Edits to a nanobody against archaeal phosphopantetheine adenylyltransferase

Target, phosphopantetheine adenylyltransferase: MARVAVGGTFDPIHDGHLALLRRAFELSGDGEVVIGLTSDEMARSSRTRSVRNYEVREKNLRAVIKKCFGIDDVHITKITDQCGPSIYECFDFIVVSPETLPMAEKINRLRAKKNLPPLQISEIEYQMAQDKVRISSTRVSEGKIDRHGRVLVG

Starting nanobody (both chains are numbered sequentially): QVQLVESGGGLVQPGGSLRLSCAASGFTFSDYMMIWVRQAPGKGPEWIAYIFVDGPTIRDDSTKGRFTISRDNAKNTLYLQMTSLKPEDTALYYCARQSRRTGSIDYRGPGTQVTVSS

Folding the sequences together gives this model.
Amino acid sequence: MARVAVGGTFDPIHDGHLALLRRAFELSGDGEVVIGLTSDEMARSSRTRSVRNYEVREKNLRAVIKKCFGIDDVHITKITDQCGPSIYECFDFIVVSPETLPMAEKINRLRAKKNLPPLQISEIEYQMAQDKVRISSTRVSEGKIDRHGRVLVG
Amino acid sequence: QVQLVESGGGLVQPGGSLRLSCAASGFTFSDYMMIWVRQAPGKGPEWIAYIFVDGPTIRDDSTKGRFTISRDNAKNTLYLQMTSLKPEDTALYYCARQSRRTGSIDYRGPGTQVTVSS
Repeated sequence: MARVAVGGTFDPIHDGHLALLRRAFELSGDGEVVIGLTSDEMARSSRTRSVRNYEVREKNLRAVIKKCFGIDDVHITKITDQCGPSIYECFDFIVVSPETLPMAEKINRLRAKKNLPPLQISEIEYQMAQDKVRISSTRVSEGKIDRHGRVLVG
Repeated sequence: QVQLVESGGGLVQPGGSLRLSCAASGFTFSDYMMIWVRQAPGKGPEWIAYIFVDGPTIRDDSTKGRFTISRDNAKNTLYLQMTSLKPEDTALYYCARQSRRTGSIDYRGPGTQVTVSS
């Protein structure tokens, strides 16, 4: 019975993202999970590698959620600023990885300036690849691992 | 009618093993993410293992690797292999179906009691 936020670029999608989503669904109970999907501008401003456009990323994300969780209709909304406080004003939890924890802490500082209660932060651990290094979108994109963290030869 | 029926619980000594089964009927089992949940006396429900629609699971260290979930879609059956059982594992264990609409639990079984005691 909670509203839970989880955000990211989700490109390429991997098991680390599925762990985030699984935790979000667990926390929400009968409530709602809202997935913040970064705009193309936001996604590309922090990266040198190519990132597929928003429409493709949203379609792929919905397909993966359907394939893995069986959920047909999820709330995905575009975020254009990692600190979009309007998206987070009515949430109870935000689910993060260690990489996104600093953004959640920044959101809570902004909420304090508005005299709003902090979001409860739920941090999950990184998912580890076969070689004991974290699974990341960059490594999948570079062909070093597949989306499940299996090391690719080649 | 959706039905989930657990079996395989019982009394077991610390360090022992049990294999729980959940027979599913009344729905297309292979279309749903399935969950094992436990509830100890005086505690809230705890999602202890889950398996995706397409069969894989993501590592979840809540049981420190002692429990393994699996499914056999041909038999409409969900399994939980439990090893290295401890007294704190004593609980009612039930299988649950994740709603395809909301991601919450929409159906559960009556559960099977697991008691770990010397």

All structures and binding outcomes here are computed predictions, not measurements.

1. The starting nanobody is our template, and the edit is Arg100 to Phe in its CDR3 loop. Arg100 rests against target Gly70 and forms a salt bridge with Asp72, but also lies near the target's positive Lys66. The likely effect is that predicted binding gets weaker, so the template stays. The variant has no reliable pose to inspect, but a large hydrophobic ring may be a poor match for this charged patch.

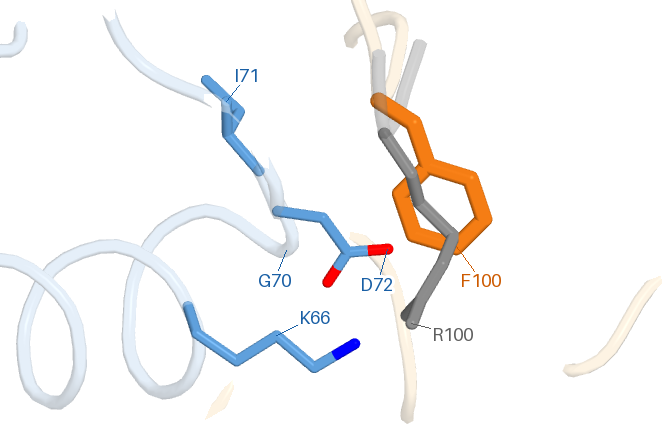
Arg100 to Phe, with the old side chain gray, the new one orange, and target Lys66, Gly70, Ile71 and Asp72 blue. Here and below, any dashes link polar atoms that lie close in one sampled model; the text follows the consensus of the predictions, so the two can differ.

2. The edit is Arg59 to His in CDR2, where the arginine only grazes target Gln127. The prediction places this variant below the template. Its position on the target is uncertain, and so light an original contact does not explain the loss.

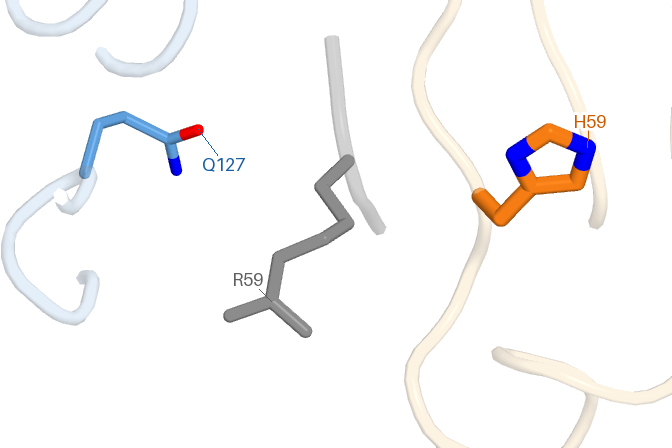
Arg59 to His, overlaid on the template's pose beside target Gln127.

3. The edit is Arg101 to Thr in CDR3, where the arginine brushes target Ile71 and Asp73. Put simply, the binder is predicted to stick more tightly, and this variant becomes the template. Thr101 makes the same faint contacts, which leaves the gain unexplained. Perhaps a shorter, uncharged side chain suits the loop itself.

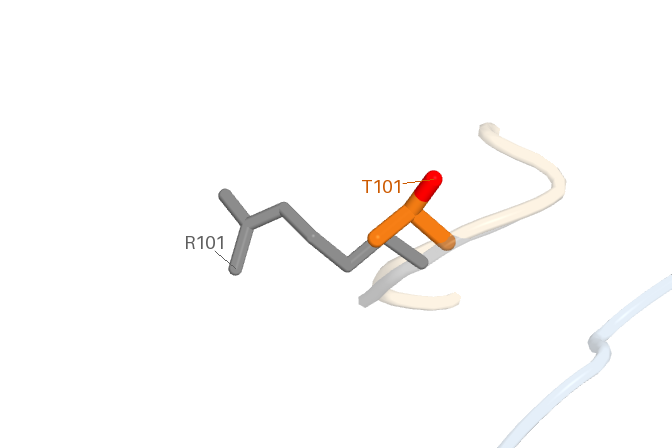
Arg101 to Thr, with no target residue near enough to be drawn.

4. The edit is Pro56 to Ser in CDR2, where the proline has no lasting contact with the target. Predicted binding moves sharply upward, and Ser56 joins the template. The serine just reaches target His148. Elsewhere, binder Ser104 settles against target Asp30, while backbone hydrogen bonds are lost from binder Trp47 to target Glu26 and from binder Arg100 to target Asp72. Proline restricts the backbone, so replacing it may let the nanobody seat itself differently.

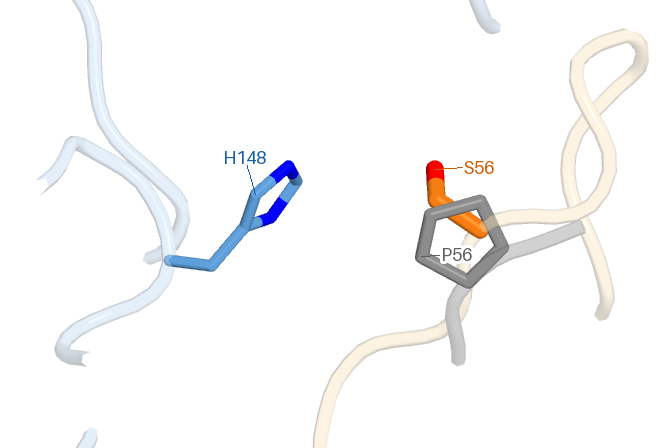
Pro56 to Ser, shown with target His148.

5. The edit is Ser104 to Tyr in CDR3. The serine lies against a target loop at Gly29 and Asp30 and hydrogen bonds to the aspartate. Against the target, this variant is predicted to perform far worse than the template. No dependable pose emerges, and a reasonable inference is that tyrosine is too bulky for so close an approach.

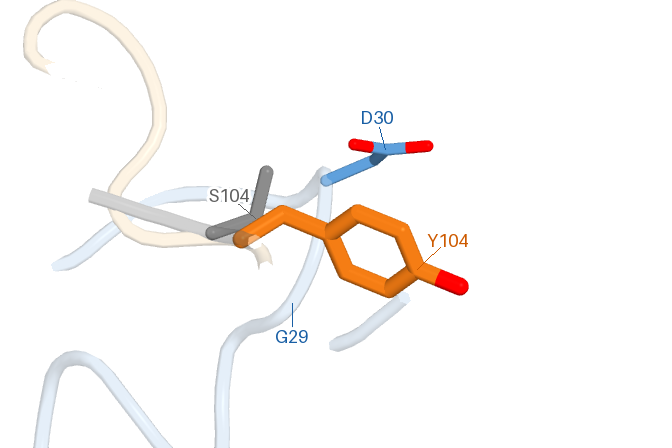
Ser104 to Tyr, shown with target Gly29 and Asp30.

6. The edits are Gln98 to Gly, Arg100 to Asn and Ser104 to Leu, all in CDR3. Gln98 skims target Phe25, Phe69 and Ile71, Arg100 pairs with target Asp72, and Ser104 hydrogen bonds to target Asp30. Edited in this way, the binder is expected to bind far less strongly. It cannot be placed with confidence. Leucine lacks the serine hydroxyl and glycine may loosen the loop, but the three effects cannot be separated.

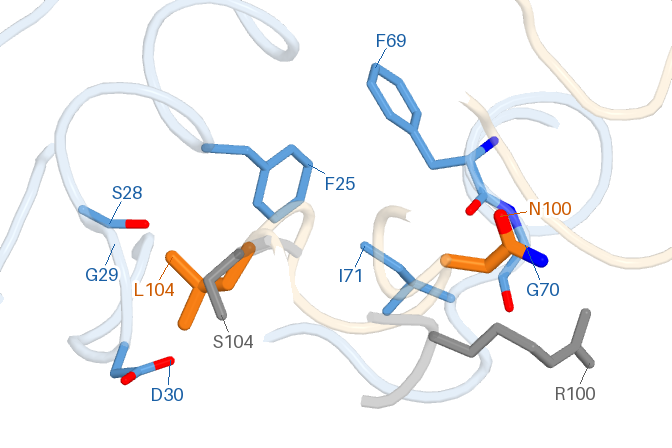
Ser104 to Leu and Arg100 to Asn, overlaid on the template's pose near target Phe25, Gly29, Asp30, Gly70 and Ile71.

7. The edits are Ile58 to Gly in CDR2, with Thr101 to Arg and Ser104 to Gly in CDR3. Ile58 covers Asp15, Leu18 and Ala19 on a target helix, Thr101 brushes target Ile71 and Asp73, and Ser104 meets target Gly29 and Asp30. The likely effect is much weaker predicted binding. Gly58 has no steady contact, Gly104 only grazes target Phe25 and Gly29, and Arg101 keeps the faint contacts of the threonine. Binder Gln98 now leans on target Phe69, but binder Arg59 loses a backbone hydrogen bond to target Gln127. Lost packing and the reversal of a favorable edit may both contribute.

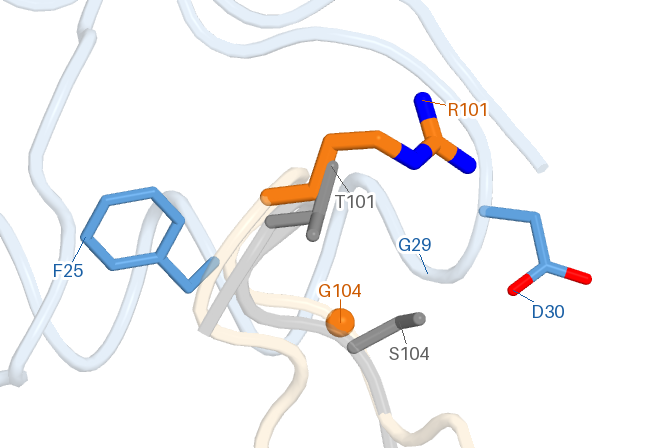
Ser104 to Gly and Thr101 to Arg, shown with target Phe25, Gly29 and Asp30.

8. The edits are Tyr50 to Trp, Phe52 to Trp and Asp54 to Leu, all in CDR2. Tyr50 lies against target Arg22 and hydrogen bonds to it, while Phe52 sits among target Leu18, Cys68 and Phe69. Asp54 touches target Lys67 and forms a salt bridge with target Arg147. The prediction places this variant far below the template, with no trustworthy pose. Two larger rings may crowd the site, and leucine cannot make the salt bridge, though no single edit can be blamed.

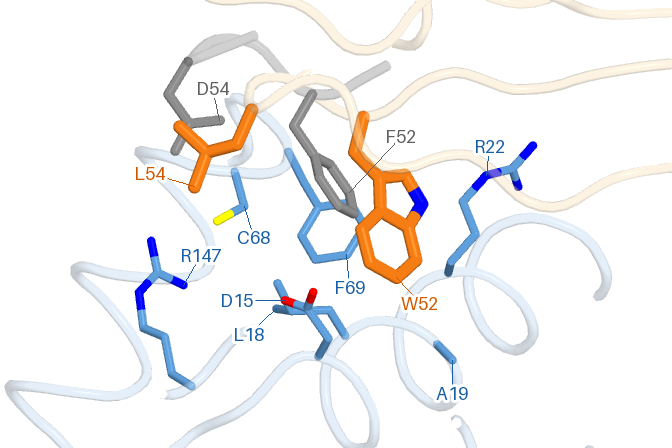
Phe52 to Trp and Asp54 to Leu, shown with target residues including Leu18, Arg22, Cys68, Phe69 and Arg147.

9. The edits are Met33 to Asp in CDR1, with Gln98 to Ile and Gly103 to Ser in CDR3. Met33 rests on target Phe69, which Gln98 also skims, and both CDR3 residues lightly touch target Phe25 and Ile71. Put simply, the binder is predicted to stick much less tightly. Its pose is unresolved. Placing a charge against a phenylalanine ring is one plausible cost, but either CDR3 edit could matter too.

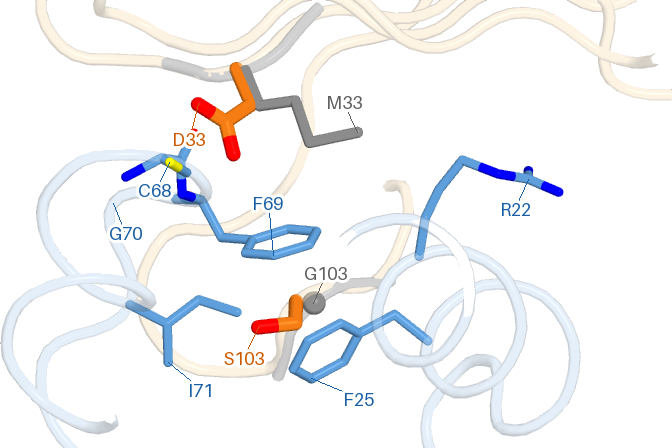
Gly103 to Ser and Met33 to Asp, overlaid on the template's pose near target Arg22, Phe25, Phe69 and Ile71.

10. The edit is Val53 to Gln in CDR2. The valine nestles against target Cys68 and Phe69, and its backbone hydrogen bonds to that of Cys68. Predicted binding moves steeply downward, and the variant finds no convincing pose. A longer, polar side chain probably fits this hydrophobic spot less well than compact valine does.

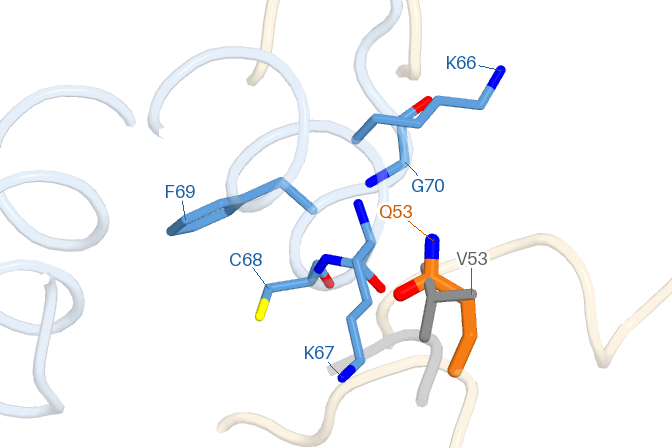
Val53 to Gln, overlaid on the template's pose beside target Lys66 through Gly70.

11. The edits are Tyr50 to Phe in CDR2, with Arg100 to Asn and Thr102 to Val in CDR3. Tyr50 contacts and hydrogen bonds to target Arg22, Arg100 pairs with target Asp72 near Lys66, and Thr102 grazes target Phe25, Gly29 and Asp30. Against the target, this variant is predicted to perform better than the template, and all three edits are carried forward. Phe50 stays against target Arg22 without the hydrogen bond, and Val102 presses on target Asp30. Asn100 only brushes target Gly70 through Asp72, giving up both the salt bridge and the repulsion from Lys66. New hydrogen bonds between backbones join binder Asp54 to target Lys67, and binder Gly103 and Ser104 to target Gly29. Closer seating of the loops may explain the gain, which belongs to the edits as a group.

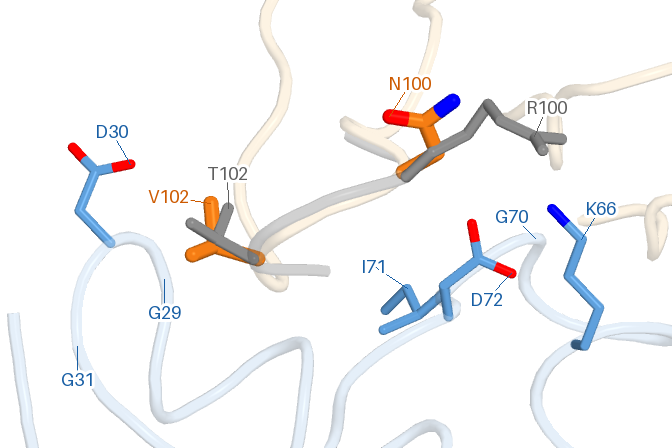
Arg100 to Asn and Thr102 to Val, shown with target Gly29 through Gly31, Lys66, and Gly70 through Asp72.

12. The edits are Val53 to Gln in CDR2, with Asn100 to Arg and Thr101 to Arg in CDR3. Val53 sits against target Cys68 and Phe69, while the other two make light contact around target Ile71. Edited in this way, the binder is expected to bind far less strongly. There is no reliable pose, but Gln53 was costly alone and Arg101 ranked below threonine, so both are plausible causes.

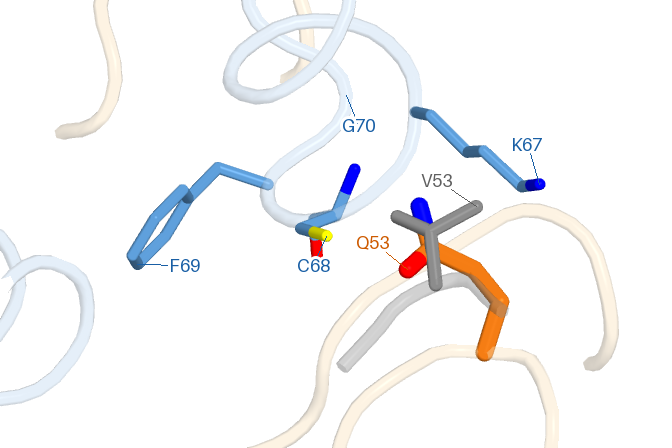
Val53 to Gln, shown with target Lys67, Cys68, Phe69 and Gly70.

13. The edit is Phe52 to Tyr, which adds a hydroxyl to the CDR2 ring lying among target Leu18, Cys68 and Phe69. The likely effect is that predicted binding gets much weaker. Tyr52 keeps all three neighbors, but binder Arg59 loses its backbone hydrogen bond to target Gln127. The hydroxyl may be hard to accommodate in hydrophobic surroundings, shifting the loop. Notice that keeping the same neighbors does not guarantee the same fit.

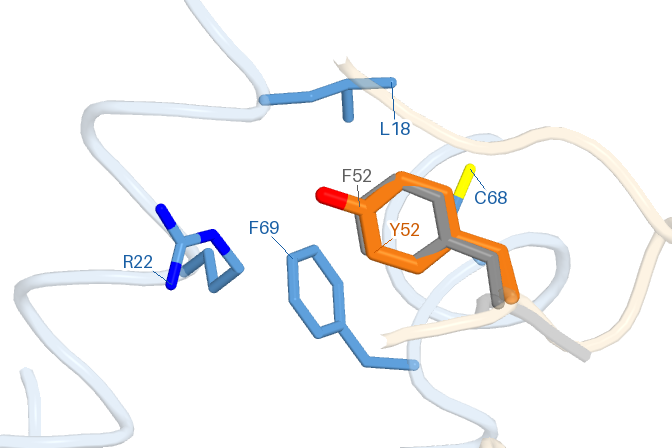
Phe52 to Tyr, shown with target Leu18, Arg22, Cys68 and Phe69.

14. The edit is Phe52 to Ile, which replaces the same ring at target Leu18, Cys68 and Phe69 with a smaller, branched side chain. The prediction places this variant far below the template and leaves its pose uncertain. Since isoleucine is also hydrophobic, the size and flat shape of phenylalanine probably matter.

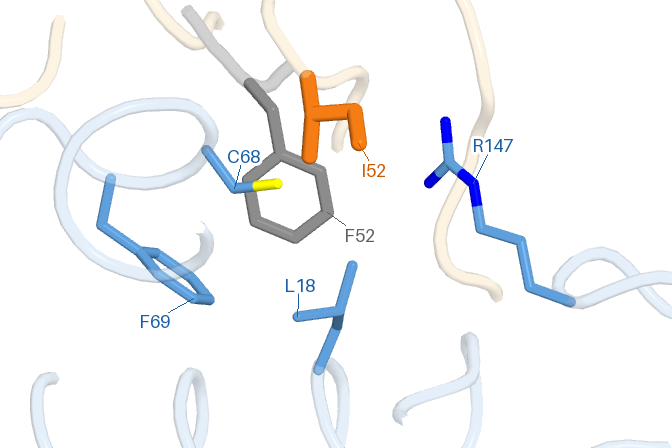
Phe52 to Ile, shown with target Leu18, Cys68, Phe69 and Arg147.

15. The edit is Ser104 to Lys in CDR3. In the current template, the serine lies against target Gly29 and Asp30 and hydrogen bonds to both, to Gly29 backbone to backbone. Put simply, the binder is predicted to stick far less tightly. Lys104 forms a salt bridge with target Asp30, but the backbone bond is gone, and binder Val102 no longer presses on that aspartate. The charge pair apparently cannot repay the loss of a snug fit.

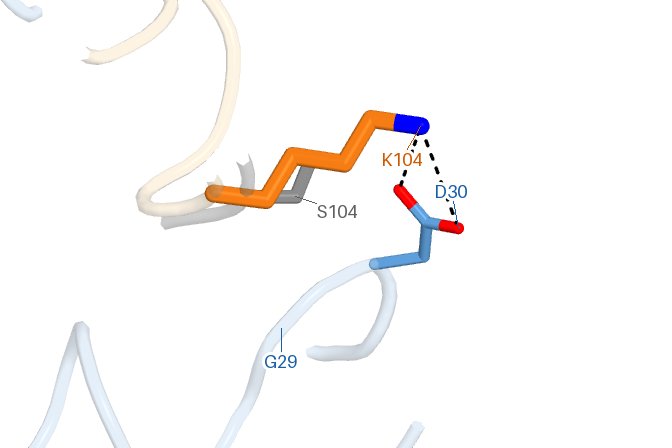
Ser104 to Lys, shown with target Gly29 and Asp30.

16. The edit is Ser104 to His, replacing the same serine bonded to target Gly29 and Asp30. Against the target, this variant is predicted to perform far worse than the template. His104 touches both residues but makes neither hydrogen bond. Binder Val102 also loses its packing with target Asp30, and binder Gly103 its backbone bond to target Gly29. This suggests that extra bulk at one position disturbs the adjoining stretch of loop.

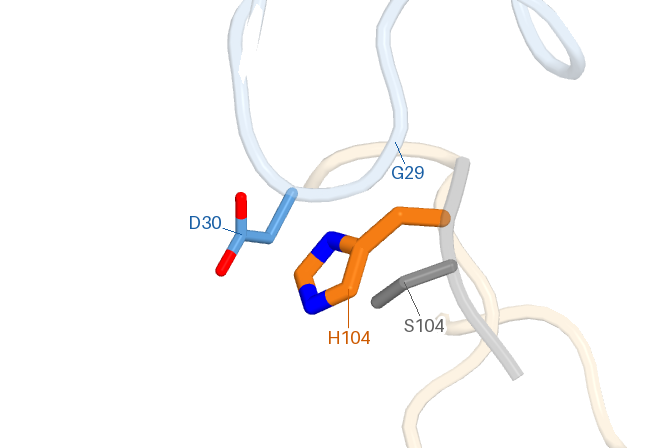
Ser104 to His, shown with target Gly29 and Asp30.

The best design overall is variant 11, which carries Tyr50 to Phe, Pro56 to Ser, Arg100 to Asn, Arg101 to Thr and Thr102 to Val. It is predicted to bind far better than the starting nanobody, and its interface is modelled with confidence.

Final sequence: QVQLVESGGGLVQPGGSLRLSCAASGFTFSDYMMIWVRQAPGKGPEWIAFIFVDGSTIRDDSTKGRFTISRDNAKNTLYLQMTSLKPEDTALYYCARQSNTVGSIDYRGPGTQVTVSS

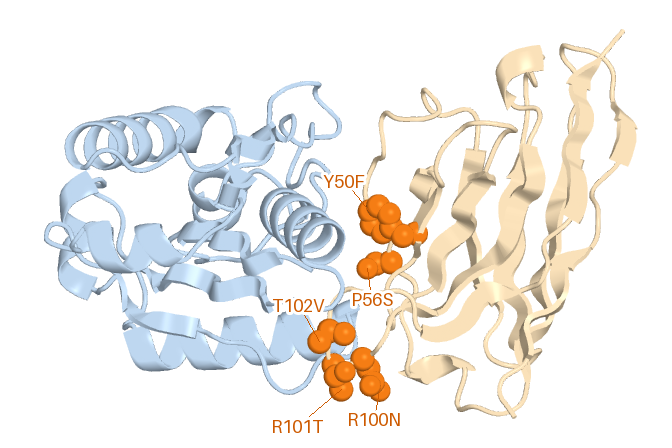
The whole final complex, with the target pale blue, the binder pale orange, and side chains that differ from the start as orange spheres.

The predictions favor a binder whose CDR2 presents closely fitted hydrophobic side chains to the target's helices. Binder Phe52 supplies a plain aromatic ring for target Leu18, Cys68 and Phe69, and binder Val53 adds compact packing and a backbone bond to Cys68. Around them, binder Met33, Trp47, Phe50 and Ile58 cover target Phe69, Glu26, Arg22 and the Leu18 region respectively, although none of these four is edited alone.

In CDR3, the predictions favor small, hydrogen-bonding Ser104 beside target Asp30, with binder Val102 packed alongside and the backbone of binder Gly103 and Ser104 bonded to target Gly29. They also favor serine over proline at binder position 56, threonine over arginine at 101 and arginine over histidine at 59, despite little side-chain contact. The choices to avoid in the binder are tyrosine or isoleucine at 52, glutamine at 53, phenylalanine at 100, and large side chains at 104, even one that offers a salt bridge.